# Nanobody recognition of a Rhizobium response regulator

The target was a Rhizobium response regulator with CheY-like receiver, AAA-type ATPase and DNA-binding domains, or a portion of that protein.

Target sequence: MGKLDRNAITILIVDDELSVRMALRAELEDAAMTVIEARNATEALRELEANMNIEAVLSDIRMPGGFDGVALARLVERRWPFVRILLTSGERAVSDRDLPSGTRYIAKPYESRQVVATIRGMVRGYA

Starting nanobody, numbered sequentially along the chain: EVQLVESGGGVVQPGGSLRLSCVASRITSPPKYMAWYRQTPGNQRDWLATITIDGDAVYADSVKGRFTVSRDNAKNTVYLQMNSLRPEDTALYYCRDLLNDYWGQGTLVTVSS

Here is the predicted structure of the unmutated complex.
Amino acid sequence: MGKLDRNAITILIVDDELSVRMALRAELEDAAMTVIEARNATEALRELEANMNIEAVLSDIRMPGGFDGVALARLVERRWPFVRILLTSGERAVSDRDLPSGTRYIAKPYESRQVVATIRGMVRGYA
Amino acid sequence: EVQLVESGGGVVQPGGSLRLSCVASRITSPPKYMAWYRQTPGNQRDWLATITIDGDAVYADSVKGRFTVSRDNAKNTVYLQMNSLRPEDTALYYCRDLLNDYWGQGTLVTVSS
């Protein structure tokens, strides 16, 4: 209830489909998060460089042009090790042996509430 | 204002190696992210690798283990070492300053017997 905005999570969502970003923004904002959007990994890097407040990234793995969400997650781990990353994929088998530290995976289809809960756990559960 | 010039392309047999260079000029500071792409006729440019200013690199699955990107910030140069080349690696190769969206003109690599 009185979740004052001092602790609001700032999240970057990365997906090339406008309809996906609109649906995610609506759900995340209903959960009192601040949302920044990018259409691809290159735009995501620009946002991360520009916005030191970003605490989490929600990214689709497969994106046009081949610069995918796993590659983005590896760069984020190296440059912003405190930023938590949630990857989404329509492919079911994503081996955790390839995932960077601080990165988790959720398979499509997923419920928006599942995404919100996962992000909160990742950001609030930090050691 | 930034100018990127690729070089090192040429004709090589399958299984061979090439080293591409990308020299940046007219820069005020070393680019934070440099990337290599390639393009075949009729297709969009495909991302191959990105290297940070600190030398950390990530690769597309199609080239991982065969290609290595590196940089020499003192020379404002980024390199792409390509080993175990295959005919499907034939393409025009571009470097890119990711954040500022500058592209070079490209250097042609042909892998052919």

All structures and binding effects described here were inferred by computation, not observed in experiments.

## 1. Y33K

Due to Y33K, the predicted interaction was severely undermined, and the starting nanobody remained the best design so far. The binder's Tyr33, in CDR1, had rested against the target's Leu45 and Glu49 and formed hydrogen bonds with Glu49 and Arg79. With lysine there, the binder could not be placed reliably. Lysine might in principle have paired with the glutamate, but it offered no flat ring to cover the leucine and would have brought positive charge near the arginine.

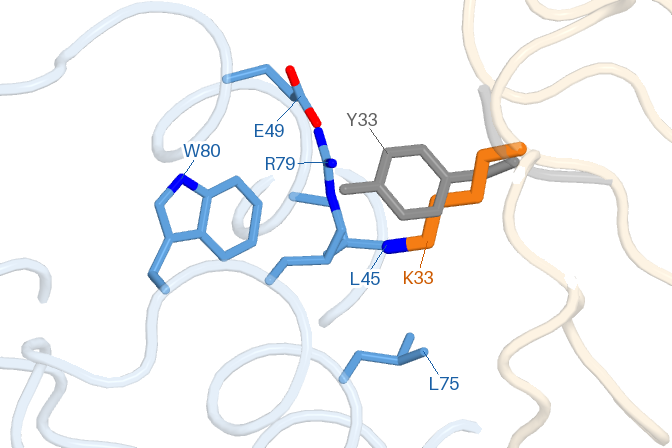
Y33K is overlaid on the earlier pose, with the old side chain in gray, the new one in orange and the target's Leu45, Glu49, Leu75, Arg79 and Trp80 in blue. In every panel, a dashed line is a polar contact in that particular model; the discussion ignores those that don't recur across predictions.

## 2. P31L + T52L

The model indicated that P31L + T52L strengthened the interface, and this mutant became the best design so far. In CDR2, the binder's Thr52 had only grazed the target's Leu75, whereas the longer, nonpolar Leu52 packed against it. CDR1 position 31 made no lasting contact as either proline or leucine.

In CDR3, the binder's Asp101 gained a salt bridge with the target's Arg46, and Leu99 exchanged contact with the target's Leu45 for contact with Glu49. Better burial of Leu75 was a plausible source of the gain, although neither change was tested alone.

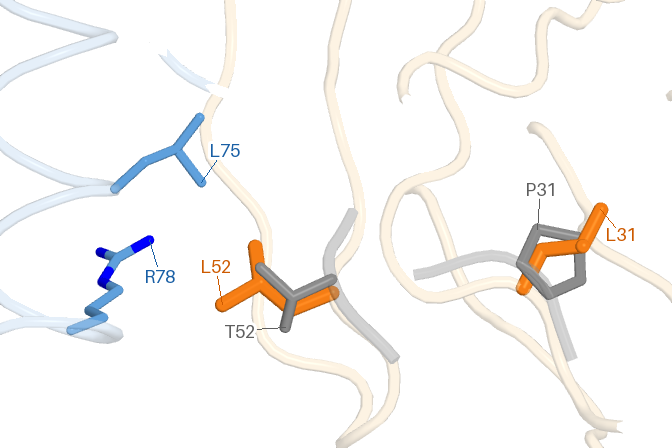
P31L + T52L is shown with the target's Leu75 and Arg78.

## 3. D56E + V58R

D56E + V58R was predicted to impair binding severely, and the pair was discarded. In the binder's CDR2, Asp56 had formed a salt bridge with the target's Arg78, and Val58 had lain against the target's Leu75. The mutant adopted a different pose, in which its Glu56 had no consistent partner and its Arg58 touched the target's Met22. A long, charged arginine seemed a poor replacement for valine on a hydrophobic patch, but this mutant alone could not separate the two changes.

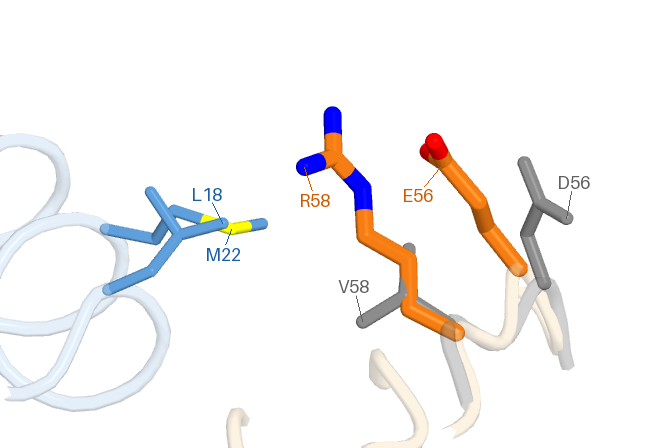
D56E + V58R is shown near the target's Leu18 and Met22, with the previous binder overlaid on the mutant's pose.

## 4. D56E

Taken on its own, D56E appeared neutral for predicted binding and was not retained. The binder's Glu56, one methylene longer than aspartate, still touched the target's Arg78 but no longer formed the salt bridge. The binder's framework Asp61 also lost its bridge to the target's Arg97. These ion pairs therefore seemed dispensable, and the preceding loss was more likely due to V58R, alone or in combination.

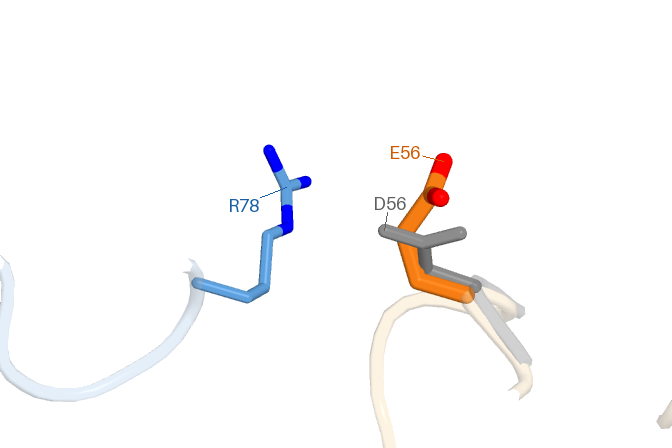
D56E is shown beside the target's Arg78.

## 5. Y33W + D56K

The Y33W + D56K mutant was predicted to lose much of its affinity and was set aside. No dependable pose emerged to replace the contacts of the binder's Tyr33 with the target's Leu45, Glu49 and Arg79, or of its Asp56 with the target's Arg78. Tryptophan preserved aromatic character but may have been too bulky, while lysine would have faced Arg78 with a like charge. Either change could have been responsible.

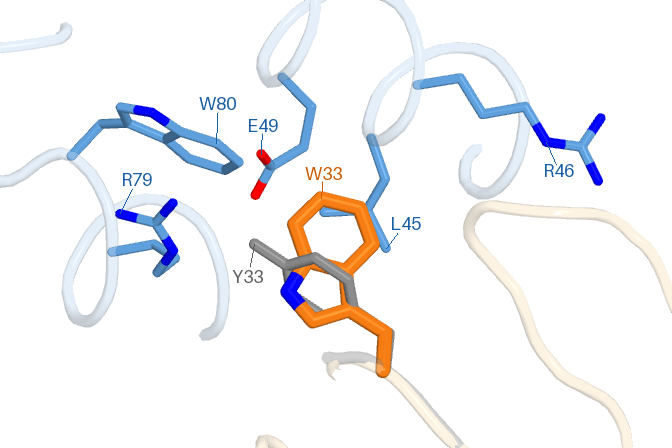
Y33W is overlaid on the earlier pose among the target's Leu45, Arg46, Glu49, Arg79 and Trp80.

## 6. K32N

Due to K32N, the modelled interaction was greatly weakened, and lysine was kept. The binder's Lys32, in CDR1, had formed a salt bridge with the target's Glu49, despite lying near the positive Arg79. The shorter, neutral asparagine held no regular contact, and the pose shifted.

The binder's Tyr33 lost its hydrogen bond to the target's Arg79, and its framework Trp47 lost both a backbone hydrogen bond to the target's Gly65 and contact with Gly66. New contacts, including a salt bridge from the binder's Asp61 to the target's Arg74, did not compensate. The lysine's ion pair apparently helped hold the whole nanobody in register.

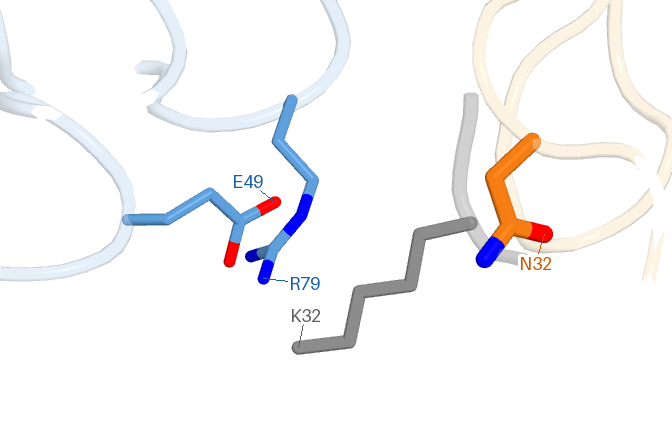
K32N is shown with the target's Glu49 and Arg79.

## 7. Y33E + T50Y

According to the model, Y33E + T50Y weakened the interface drastically, so neither change was kept. The mutant had no trustworthy pose. Glutamate at binder position 33 removed the ring covering the target's Leu45 and would have placed negative charge beside Glu49. In CDR2, the binder's compact Thr50 had fitted against the target's Leu75, where tyrosine may have lacked room. The individual costs remained unknown.

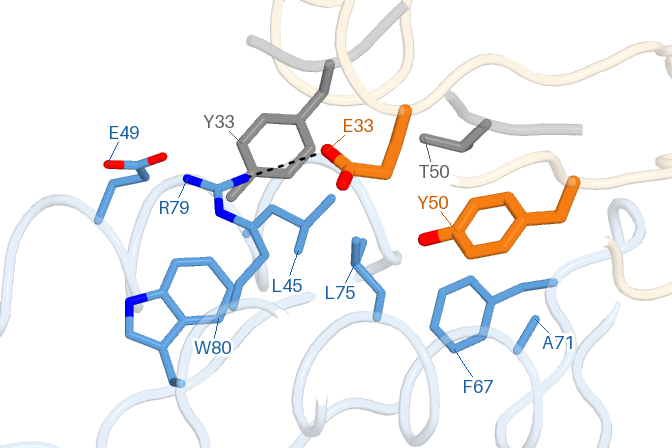
Y33E + T50Y is shown with the target's Leu45, Glu49, Phe67, Leu75 and Arg79.

## 8. R96K + D101E

R96K + D101E made little difference to predicted binding, and the best design so far stood. Both CDR3 changes conserved charge. The binder's Arg96 had been close to the like-charged Arg46 of the target, whereas Lys96 made no persistent contact. The binder's Glu101 preserved the salt bridge to Arg46, though without the close packing of aspartate.

The backbone hydrogen bond from the binder's Leu98 to that arginine disappeared, while the binder's Asp61 gained a bridge to the target's Arg74. Small gains and losses may have cancelled.

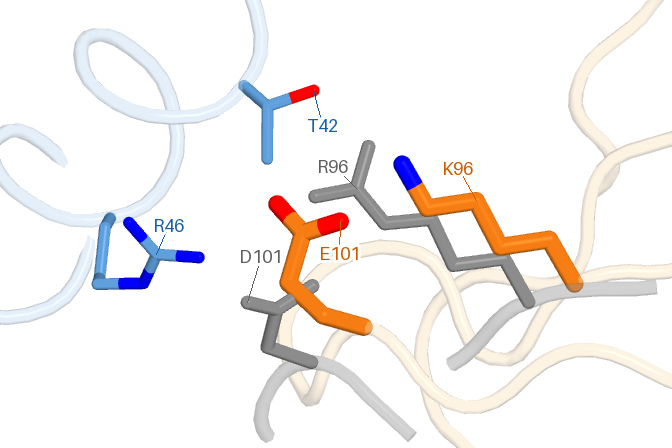
R96K + D101E is shown with the target's Thr42 and Arg46.

## 9. L52S

By itself, L52S appeared strongly unfavorable to predicted binding and was dropped. The binder's Leu52 had covered the target's Leu75, and with a small, polar serine in its place the complex had no credible pose. Together with the earlier step from threonine to leucine, this suggested that position 52 needed enough hydrocarbon to reach that surface.

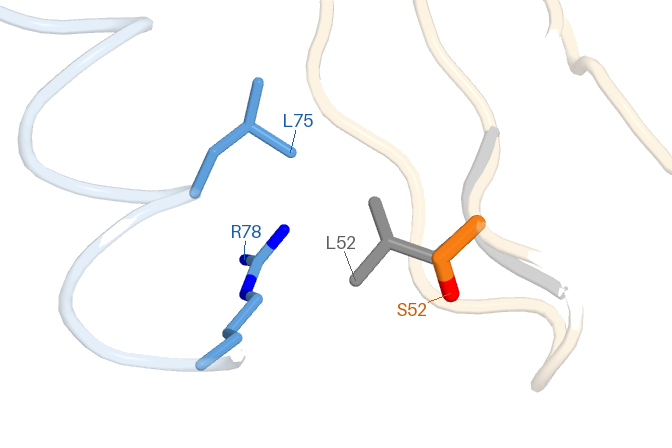
L52S is overlaid on the earlier pose beside the target's Leu75 and Arg78.

## 10. Y33N

The Y33N mutant was expected to lose a great deal of affinity and was not carried forward. Once more, the binder's position on the target was unresolved. Asparagine could donate and accept hydrogen bonds, but it lacked the reach and broad face with which the binder's Tyr33 had met the target's Leu45, Glu49 and Arg79. Polarity alone seemed insufficient at this site.

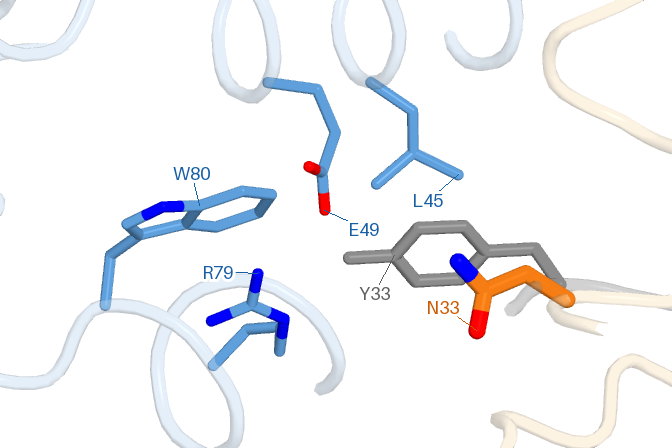
Y33N is overlaid on the earlier pose among the target's Leu45, Glu49, Arg79 and Trp80.

## 11. Y33F

Due to Y33F, the predicted interaction was reinforced, giving a new best design so far. Removing the hydroxyl cost the hydrogen bonds to the target's Glu49 and Arg79. The binder's Phe33 nevertheless stayed in contact with both residues and with Leu45, and it also reached the target's Trp80. The binder's Val58 gained contact with the target's Ala71.

The ring thus appeared to be what mattered, consistent with the results for lysine and asparagine. A hydroxyl must shed water to enter an interface, and here its hydrogen bonds may not have repaid that cost.

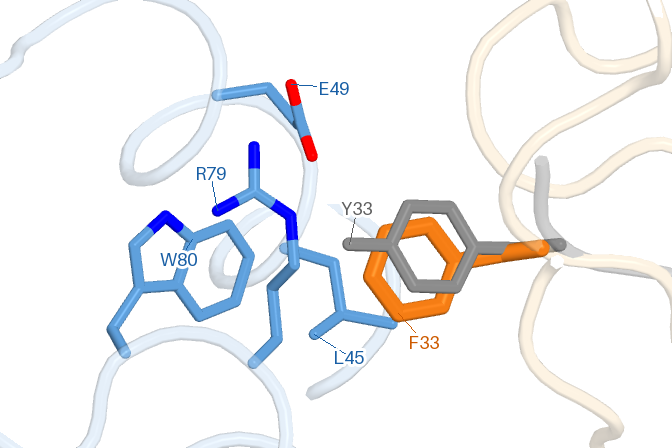
Y33F is shown with the target's Leu45, Glu49, Arg79 and Trp80.

## 12. T50M + D56M

The model suggested that T50M + D56M weakened the interface considerably, and the mutant was passed over. The binder's Met50 kept threonine's contact with the target's Leu75 and extended to Phe67, while its Met56 lay against the target's Arg78 as aspartate had. The binder's Asp54 gained a salt bridge to that arginine.

However, the binder's Phe33 lost contact with the target's Trp80, its Ala57 lost a backbone hydrogen bond to Arg78, and its Leu98 moved from the target's Thr42 to Leu45. Added bulk may have disturbed the fit, but the contacts did not clearly explain so large a loss.

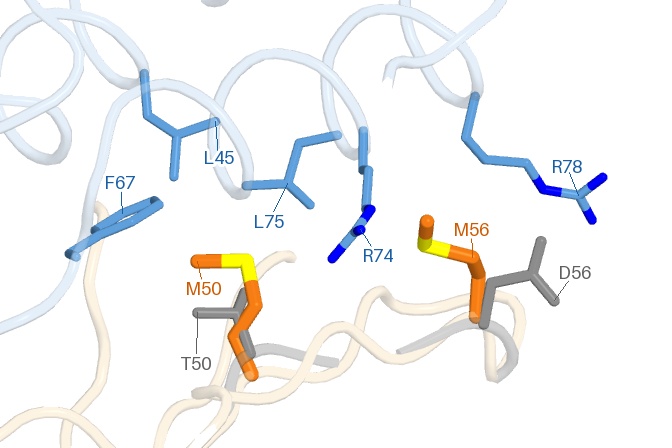
T50M + D56M is shown with the target's Leu45, Phe67, Arg74, Leu75 and Arg78.

## 13. D56Y

D56Y was predicted to improve binding, and this mutant became the best design so far. Of the target's residues, the binder's Asp56 had touched only Arg78, whereas Tyr56 lay against both Arg78 and Leu75. An aromatic ring suits such a boundary because it can cover a leucine while resting along an arginine side chain.

The binder's nearby Asp54 formed a salt bridge with Arg78, so the arginine had an acidic partner as well. These gains apparently outweighed the loss of contacts between the binder's Ala57 and the target's Arg78, and between its Val58 and the target's Ala71.

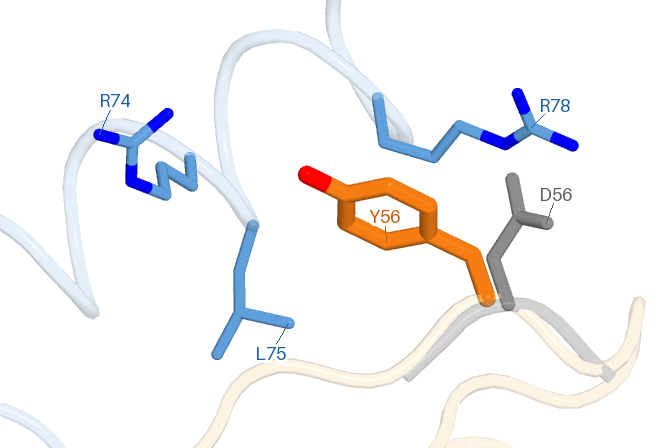
D56Y is shown with the target's Arg74, Leu75 and Arg78.

## 14. T50S + L98I

Taken together, T50S + L98I appeared highly unfavorable to computed binding, and neither was adopted. In CDR3, the binder's Ile98 reproduced leucine's contact with the target's Thr42 and its backbone hydrogen bond to Arg46. The binder's Ser50, lacking threonine's methyl group, merely brushed the target's Phe67 and Leu75, and its Tyr56 also lost contact with Leu75. Looser packing around that leucine was the likelier cause, although a cost from L98I could not be excluded.

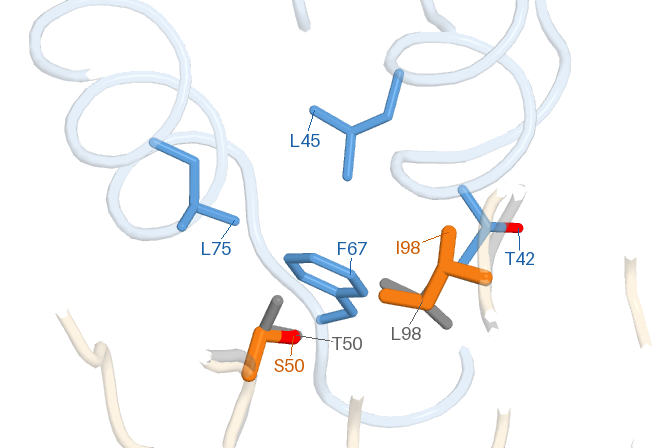
T50S + L98I is shown with the target's Thr42, Leu45, Phe67 and Leu75.

## 15. L99I

The L99I mutant was predicted to keep about the affinity of the best design so far and did not replace it. Like leucine, the binder's Ile99 in CDR3 packed against the target's Leu45, Arg46 and Glu49 and made a backbone hydrogen bond to Arg46. The site seemed to accept either branching pattern in a nonpolar side chain of this size.

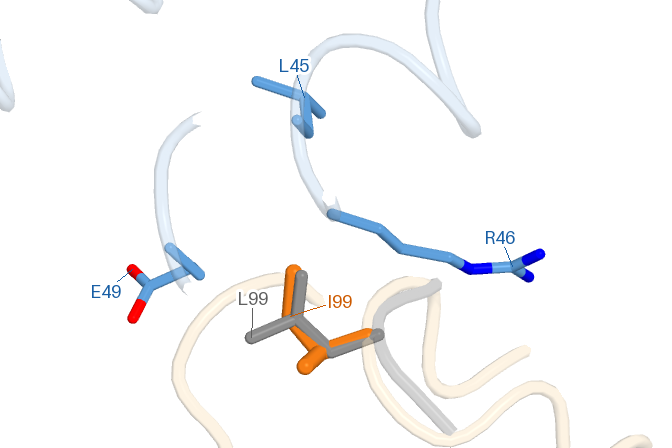
L99I is shown with the target's Leu45, Arg46 and Glu49.

## 16. L98N

Due to L98N, the predicted interaction was weakened, and leucine was retained. The binder's Asn98 still touched the target's Thr42 and kept the backbone hydrogen bond to Arg46, so no lost contact at this position accounted for the decline. Partly burying a polar amide may have been less favorable than burying leucine's hydrocarbon.

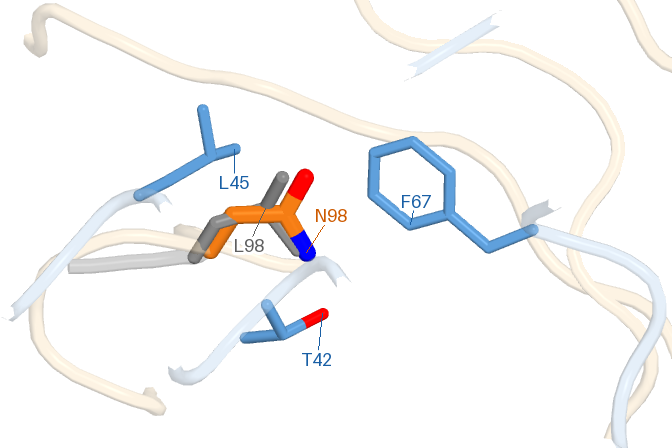
L98N is shown with the target's Thr42, Leu45 and Phe67.

## What the target favored

The best design overall carried P31L + Y33F + T52L + D56Y. Its interface was modelled with confidence, and it was predicted to bind far better than the starting nanobody.

Final sequence: EVQLVESGGGVVQPGGSLRLSCVASRITSPLKFMAWYRQTPGNQRDWLATILIDGYAVYADSVKGRFTVSRDNAKNTVYLQMNSLRPEDTALYYCRDLLNDYWGQGTLVTVSS

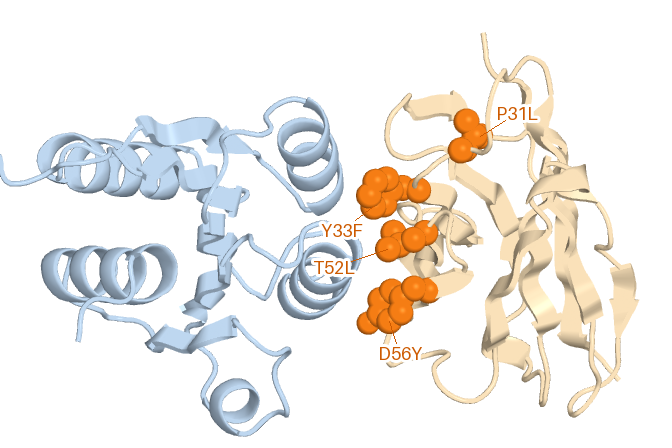
The whole final complex is shown with the target in pale blue, the binder in pale orange and the side chains that differ from the start as orange spheres.

The predictions favored close, largely nonpolar cover for the target's Leu75, supplied by the binder's Thr50, Leu52, Tyr56 and Val58. Leucine suited position 52, and tyrosine did better than an acid at 56. At binder position 33, they favored phenylalanine against the target's Leu45, Arg79 and Trp80. In CDR3, leucine suited position 98, and either leucine or isoleucine suited 99.

Among charged contacts, the binder's Lys32 paired with the target's Glu49 had the clearest support. The binder's Asp54 and Asp101 paired with the target's Arg78 and Arg46, respectively, and its framework Trp47 lay across the target's Gly65 to Phe67, but the contribution of each was not isolated.

The predictions disfavored lysine or asparagine at binder position 33, asparagine at 32 or 98, and serine at 52. Arginine at 58 and replacements for Thr50 also warranted caution, though these were tested only alongside other changes. Overall, the predictions favored well-fitted hydrophobic and aromatic side chains, with the Lys32 salt bridge preserved.